User: The target is the DUF952 domain-containing protein from Marinobacter.

Target sequence: MEVRHLYRVISAKGWWKAHRSGVIEPCQADRRAGLMHLSTRDQVEAVAVQHFSASEFPVVVELDVDHFRDDLHWQAPTMSLPGGSPMLRGSCIDMGWVSGLHLLLFSEQNGNPRCTMKAERLDWVL

Starting binder: RRSRRSRRGRRGRSRREAIRIFRSMLRFIRLMYAYYLETGDEELLALIITYAVELIEEIIEELQ

Backbone model:
Amino acid sequence: MEVRHLYRVISAKGWWKAHRSGVIEPCQADRRAGLMHLSTRDQVEAVAVQHFSASEFPVVVELDVDHFRDDLHWQAPTMSLPGGSPMLRGSCIDMGWVSGLHLLLFSEQNGNPRCTMKAERLDWVL
Amino acid sequence: RRSRRSRRGRRGRSRREAIRIFRSMLRFIRLMYAYYLETGDEELLALIITYAVELIEEIIEELQ
């Protein structure tokens, strides 16, 4: 079973900063773990709702796994992440690995926050 | 050919790299604007304006 894309949810500010630096920098959880947290497609909306607010205007960065497959580590599934957790060895994500960008729409369902990843993606050709 | 020294903050990148970055930043602003038109979210419009100003400042710095 071979994954072609993995995802990173990041604030609009973080994405903007990455253009200047050329990398997406670790968050606090990444620094604690010593690894960069990534997401599968099925995990994106849950990660976004759990870790971001709509006012941060988070985006979903699509990454081409062919650039970093040898540095992936998959943590075992947990109750909160039944599909497991893809983790990247290293201290940043290279902007050259980016293949696309999606926006998120936040809403509520029965008073609970929800978000949906927009199907439309901005092609990221480097 | 430049007639004046570049500011130190821009020393490490080529003109071609800078233009590529500016185009990417502009594409992101245009995507946000498309979503503003779709959603009417005034907070998103404020963010778009903030980033447009920052992009202009980056371009001006590159030209110095």
């Amino acid at each position: 079973m071979e994954v072609r894309h993995l995802y990173r949810v990041i604030s609009a500010k973080g994405w903007w900063k990455a253009h200047r630096s050329g990398v997406i920098e670790p968050c606090q959880a990444d620094r604690r773990a010593g690894l960069m947290h990534l997401s599968t497609r099925d995990q994106v909306e849950a990660v976004a709702v759990q870790h971001f607010s709509a006012s941060e205007f988070p985006v979903v960065v699509e990454l081409d796994v062919d650039h970093f497959r040898d540095d992936l580590h998959w943590q075992a599934p947990t109750m909160s992440l039944p599909g497991g957790s893809p983790m990247l060895r290293g201290s940043c994500i290279d902007m050259g690995w980016v293949s696309g960008l999606h926006l998120l729409l936040f809403s509520e369902q029965n008073g609970n926050p929800r978000c949906t990843m927009k199907a439309e993606r901005l092609d990221w050709v480097l | 050919r430049r007639s004046r020294r570049s500011r130190r903050g821009r020393r490490g990148r080529s003109r071609r790299e800078a233009i590529r970055i500016f185009r990417s930043m502009l594409r992101f602003i245009r995507l946000m604007y498309a979503y503003y038109l779709e959603t009417g979210d005034e907070e998103l419009l404020a963010l778009i304006i903030t980033y447009a100003v920052e992009l202009i400042e980056e371009i001006i710095e590159e030209l110095q």

Expert: All structures and binding effects here are computed, not measured.

User: With R27E, L44M and Y51R, does the binder hold the target more tightly or more loosely?

Expert: Far more loosely, by prediction, and no reliable pose emerges. In the starting design, binder Arg27 and Tyr51 hydrogen-bond to the backbone of target Asp123 and Lys13, respectively, while binder Leu44 rests against target Phe57. Glutamate cannot stand in for arginine as a hydrogen-bond donor, which may contribute. The starting design remains the reference.

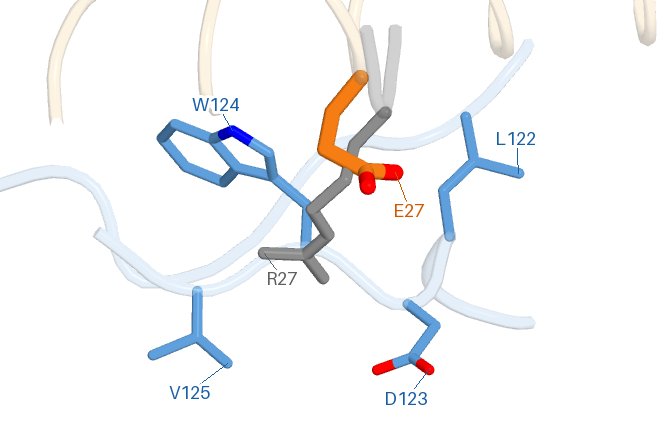
R27E beside target Leu122, Asp123, Trp124 and Val125, with the old side chain gray, the new one orange and the target's residues blue. In every panel, a dashed line is a polar contact in that particular model; the text goes by what most predictions agree on, which may be fewer bonds.

User: Should R27L, E38Q and L44N bind worse than the reference?

Expert: Yes, much worse in the prediction, again without a dependable pose. Binder Glu38 only grazes target Lys118, so the likelier costs are losing the binder's Arg27 hydrogen bond and putting a polar asparagine against target Phe57.

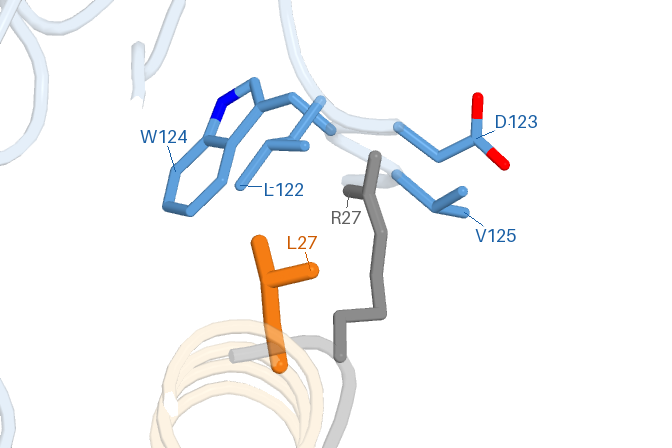
R27L near target Leu122, Asp123 and Trp124.

User: Do Y35V and L44A give better affinity?

Expert: No, poorer predicted affinity. Binder Tyr35 lies against target Leu103, whereas Val35 meets target Phe57 instead. Binder Ala44 still reaches that ring but has less surface to cover it, and binder Arg27 loses its backbone hydrogen bond.

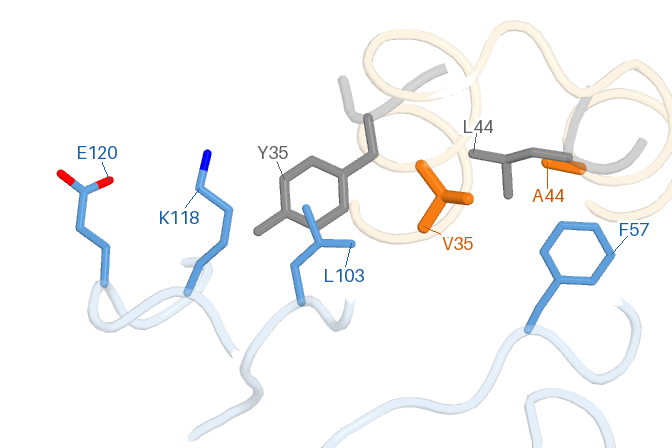
Y35V and L44A with target Phe57 and Leu103.

User: Should I expect Y35V with Y51L to leave binding intact or change it?

Expert: Change it, greatly for the better by prediction, and this becomes the reference. Binder Val35 only brushes target Leu103. Binder Leu51 gives up the tyrosine's hydrogen bond but stays against target Trp16, a good nonpolar partner. Binder Ser24 and Phe28 gain a hydrogen bond and packing, respectively, with target Trp124, and binder Met25 reaches target Arg20. Since Y35V also features in the previous trial, its partner mutation probably matters, though neither is tested alone.

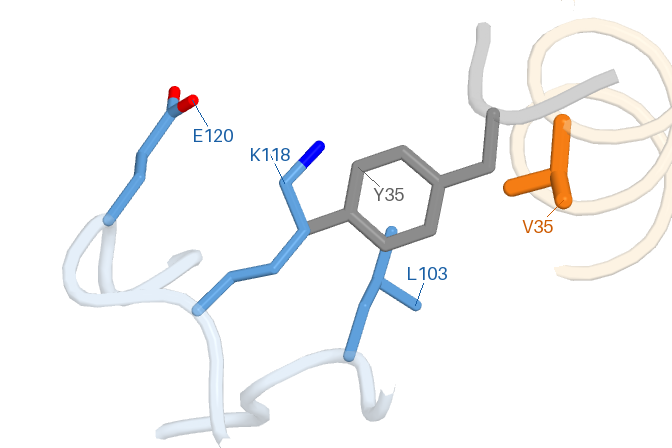
Y35V near target Leu103, Lys118 and Glu120.

User: Would R20Q, L44Y and E58S destabilise the complex?

Expert: Yes, the complex is likely much less stable. Binder position 20 skims target Leu126 either way, and the bulkier Tyr44 still meets target Phe57. Binder Ser58 trades glutamate's packing and salt bridge with target Arg20 for a hydrogen bond. The contacts just gained by binder Ser24, Met25 and Phe28 disappear, suggesting a shifted fit.

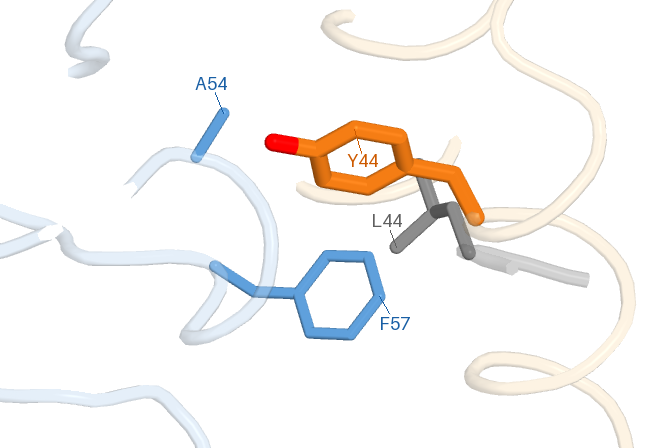
L44Y beside target Ala54 and Phe57.

User: Is binding tighter or looser with F28Y, L31F and L55N?

Expert: Predicted to be far looser, with no trustworthy pose. In the reference, binder Phe28 sits among target Ala12, Trp15, Val59 and Trp124, binder Leu31 meets target Leu103 and Leu122, and binder Leu55 covers target Trp16. These nonpolar sites may resist the added bulk or polarity.

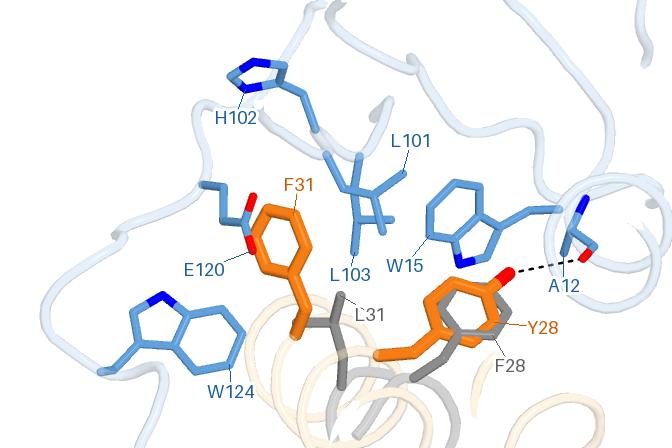
F28Y and L31F among target Ala12, Trp15, Leu103 and Trp124.

User: Should I29R with E54P bind worse?

Expert: Yes, far worse as modelled, and the binder's placement is uncertain. Binder Ile29 packs against target Trp16, and binder Glu54 hydrogen-bonds to it. Arginine brings charge to a nonpolar contact, while proline removes the hydrogen bond and may distort the second helix.

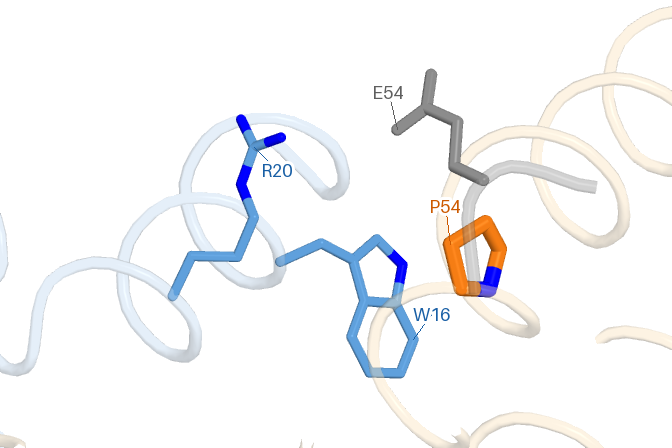
E54P near target Trp16 and Arg20.

User: Do L31Y, D41V and E43T improve affinity?

Expert: No, computed affinity is much poorer. Binder Tyr31 keeps leucine's contacts with target Leu103 and Leu122. However, binder Asp41 and Glu43 both lean on target Phe57, which their replacements hardly reach, and binder Ser24 loses its hydrogen bond to target Trp124. Thinner coverage of Phe57 is one plausible cost.

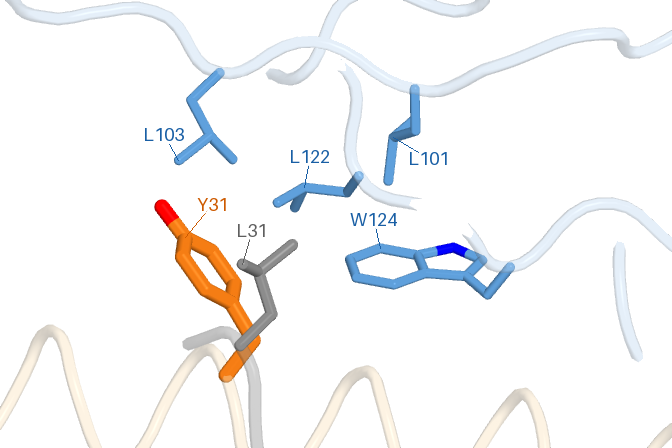
L31Y among target Leu101, Leu103, Leu122 and Trp124.

User: Do L44M and L47Y leave binding intact?

Expert: They change it, much for the worse by prediction. Both binder positions still touch target Phe57, and Tyr47 adds contact with target Ala12 and a hydrogen bond to the target's Lys13 backbone. Yet binder Ser24 loses its hydrogen bond to target Trp124, and binder Phe28 leaves that ring. A local gain may come at the expense of the first helix's fit.

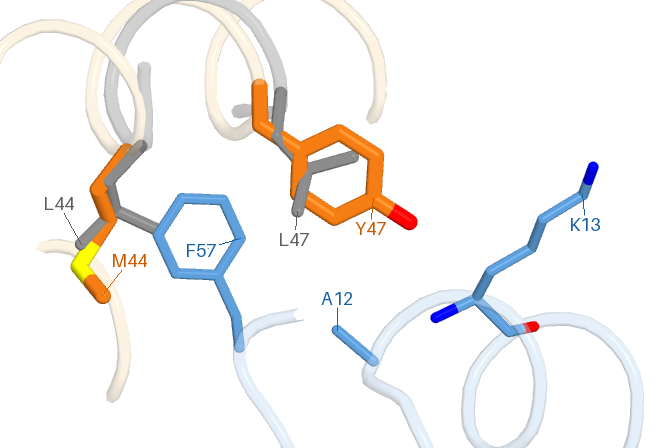
L47Y and L44M with target Ala12, Lys13 and Phe57.

User: Would S3P, S24A and T50E destabilise the complex?

Expert: No, it is likely stabilised, and this is the new reference. Binder position 3 has no lasting target contact either way. Binder Ala24 gives up serine's hydrogen bonds to target His19 and Trp124, so those appear dispensable. Binder Glu50 forms a salt bridge with target Lys13 where threonine has no steady partner, and binder Leu31 shifts from target Leu103 to Trp124. The credit cannot be divided among the mutations.

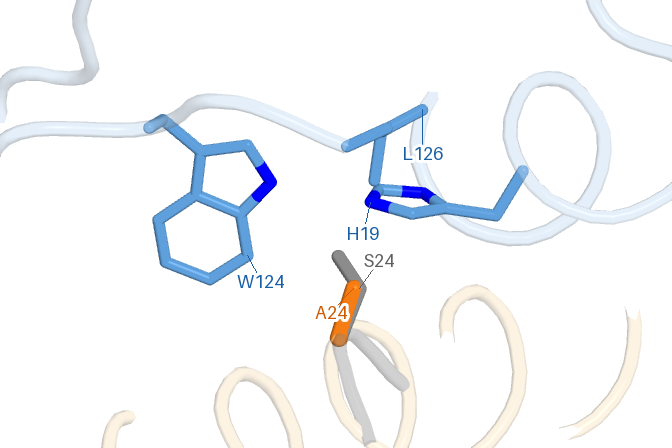
S24A near target His19, Trp124 and Leu126.

User: Do R27L and F28W tighten or loosen binding?

Expert: They are predicted to loosen it greatly. Binder Arg27 bonds to the target's Asp123 backbone and lies against its Trp124, but Leu27 holds no steady contact. Binder Trp28 leaves target Ala12, Trp15 and Trp124 for Trp16 and Leu103, keeping only Val59. The larger ring may not fit phenylalanine's site.

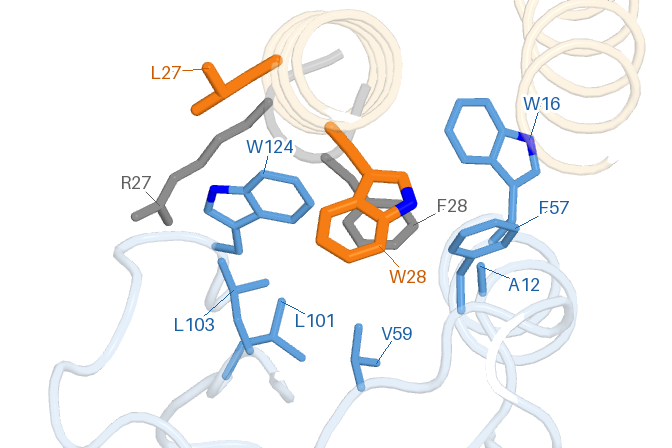
F28W and R27L with target Trp16, Val59, Leu103 and Trp124.

User: Should A24V, R27Y, I29Y and L51V bind worse?

Expert: Yes, far worse by prediction, with no convincing pose. The binder loses Arg27, grows at position 24 near target His19 and Trp124, and reshapes two contacts with target Trp16, at positions 29 and 51. Any of these could be responsible.

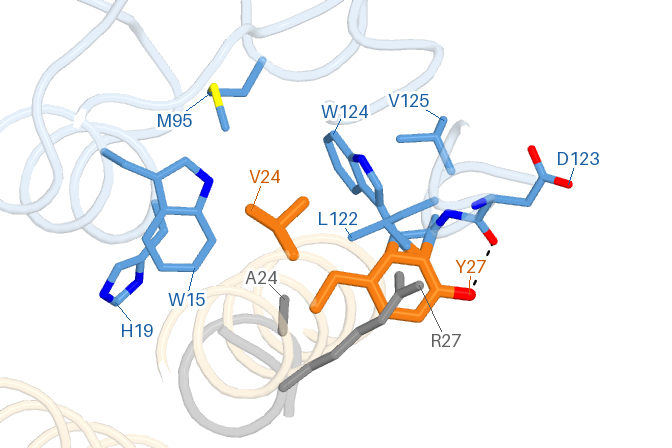
R27Y and A24V near target His19, Asp123 and Trp124.

User: Do R11N, R27I and I29V give better affinity?

Expert: No, much poorer predicted affinity. Binder position 11 loses only a glancing contact with target Arg20, and binder Val29 still meets target Trp16. Binder Ile27 packs along target Trp124, Val125 and Leu126 but lacks the backbone hydrogen bond, while binder Phe28 and Leu31 lose Trp124. Nonpolar packing seems a poor substitute for the arginine.

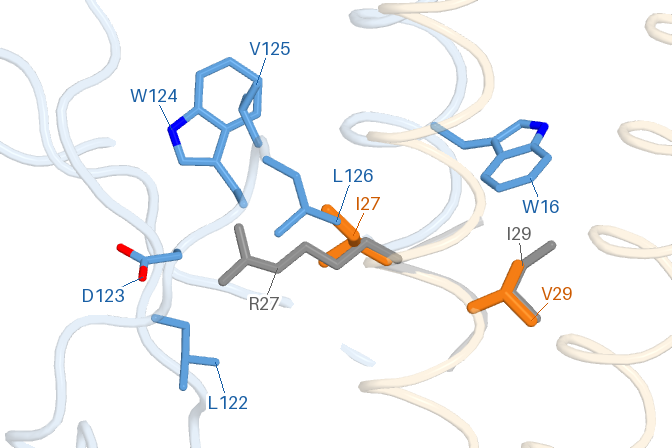
R27I and I29V with target Trp16, Trp124, Val125 and Leu126.

User: Will M32F, L51W and L55S leave binding intact or change it?

Expert: Change it, sharply for the worse as computed, leaving no reliable pose. Binder Met32 only grazes target Ala12, while binder Leu51 and Leu55 both cover target Trp16. Two new rings may crowd the interface, and serine offers little nonpolar surface.

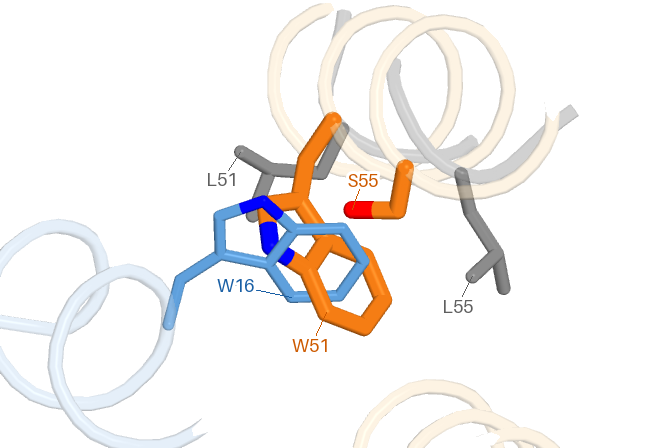
L51W and L55S beside target Trp16, with the variant laid onto the earlier design's pose.

User: Would R20K, I29M and L51M destabilise the complex?

Expert: No, stability likely stays about the same, and the reference is kept. Binder Lys20 skims target Leu126 as arginine does. Both methionines preserve packing against target Trp16, and binder Met51 also reaches target Ala12, so flexible nonpolar chains seem acceptable here. Binder Glu50 loses its salt bridge, suggesting it is not essential.

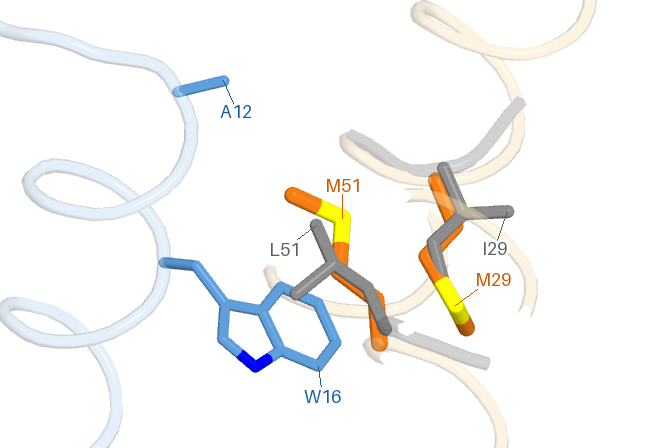
L51M and I29M with target Ala12 and Trp16.

User: Is binding tighter or looser with M25A, M32F, D41T and E58T?

Expert: Far looser in the prediction, and the pose is unresolved. Binder Met25 spans target Trp16, His19 and Arg20, a reach alanine lacks. Shortening binder Glu58 probably uncovers that arginine further, while the mutations at 32 and 41 may disturb contacts with target Ala12 and Phe57.

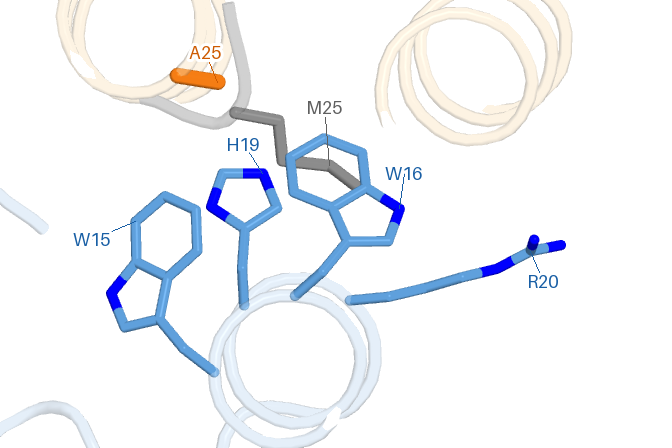
M25A near target Trp15, Trp16, His19 and Arg20.

User: Should R8D, R10L, R20I and E58L bind worse?

Expert: No, they should bind better by prediction, and this becomes the reference. Two binder loop positions without steady contacts now engage target Arg20, Asp8 through a backbone hydrogen bond and Leu10 through packing. Binder Leu58 keeps packing against that arginine despite losing the salt bridge, and binder Arg13 bonds to its backbone. Binder Ile20 settles against target Leu126. Covering the target arginine's hydrocarbon stem may help, as may reduced positive charge nearby, but no mutation is isolated.

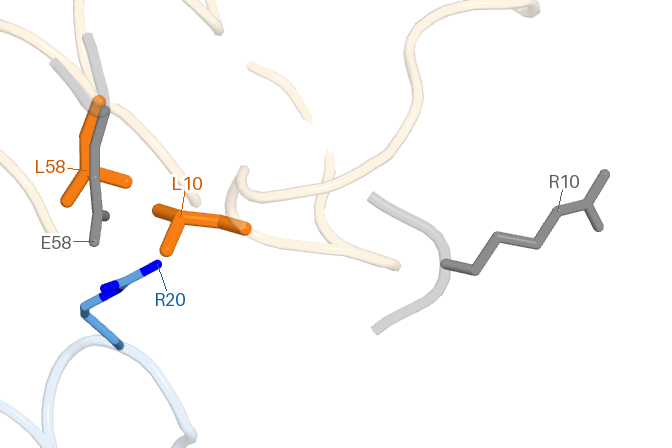
E58L and R10L around target Arg20.

User: Do E50Q, L51T and E54R improve affinity?

Expert: No, predicted affinity is far poorer, with no dependable pose. Binder Glu50 pairs with target Lys13, and binder Glu54 pairs with target Arg20 while hydrogen-bonding to target Trp16. Neutralising one charge and reversing the other removes that complementarity, and binder Thr51 offers the tryptophan less nonpolar surface than leucine.

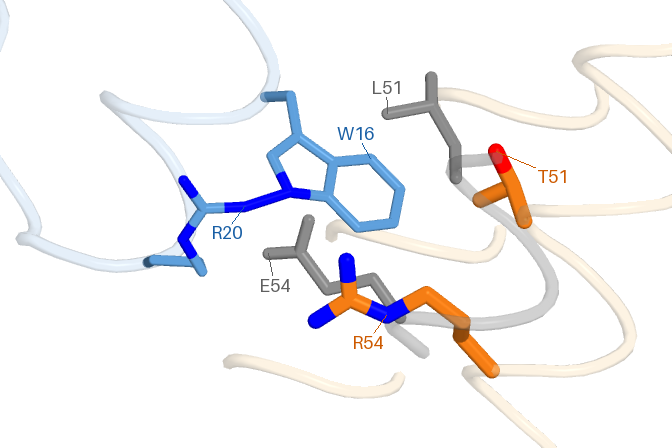
E54R and L51T near target Trp16 and Arg20.

User: Which design is best overall, and what does this target want from a binder?

Expert: The best carries Y35V and Y51L, then S3P, S24A and T50E, then R8D, R10L, R20I and E58L. It is predicted to bind far better than the start, with a confidently modelled interface.

Final binder: RRPRRSRDGLRGRSRREAIIIFRAMLRFIRLMYAVYLETGDEELLALIIELAVELIELIIEELQ

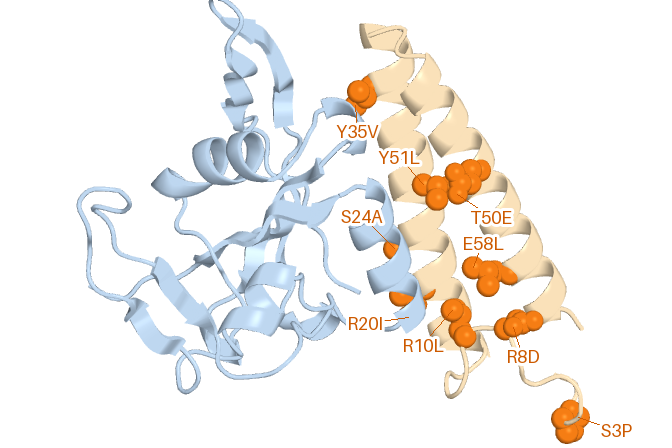
The whole final complex, with the target pale blue, the binder pale orange and side chains that differ from the start as orange spheres.

The predictions favor medium-sized nonpolar side chains around target Trp16: binder Met25, Ile29, Leu51 and Leu55, with methionine tolerated at 29 and 51. They favor binder Phe28 against target Ala12, Trp15 and Trp124, binder Leu31 against target Leu103 and Leu122, and a small residue at binder position 24. Binder Arg27 supplies a hydrogen bond to the target's Asp123 backbone, and every variant replacing it fares much worse.

Target Phe57 is best covered by binder Leu44 and Leu47, supported by Asp41 and Glu43. Target Arg20 appears to suit both nonpolar cover, from binder Leu10 and Leu58, and an opposite charge, from binder Glu54. Binder Glu50 complements target Lys13 but seems less critical.

The predictions discourage larger rings at binder positions 28, 31, 32, 44, 47 and 51, small polar residues at 44, 51, 55 and 58, and proline or positive charge at 54. Because every trial combines mutations, these preferences at individual positions remain inferences.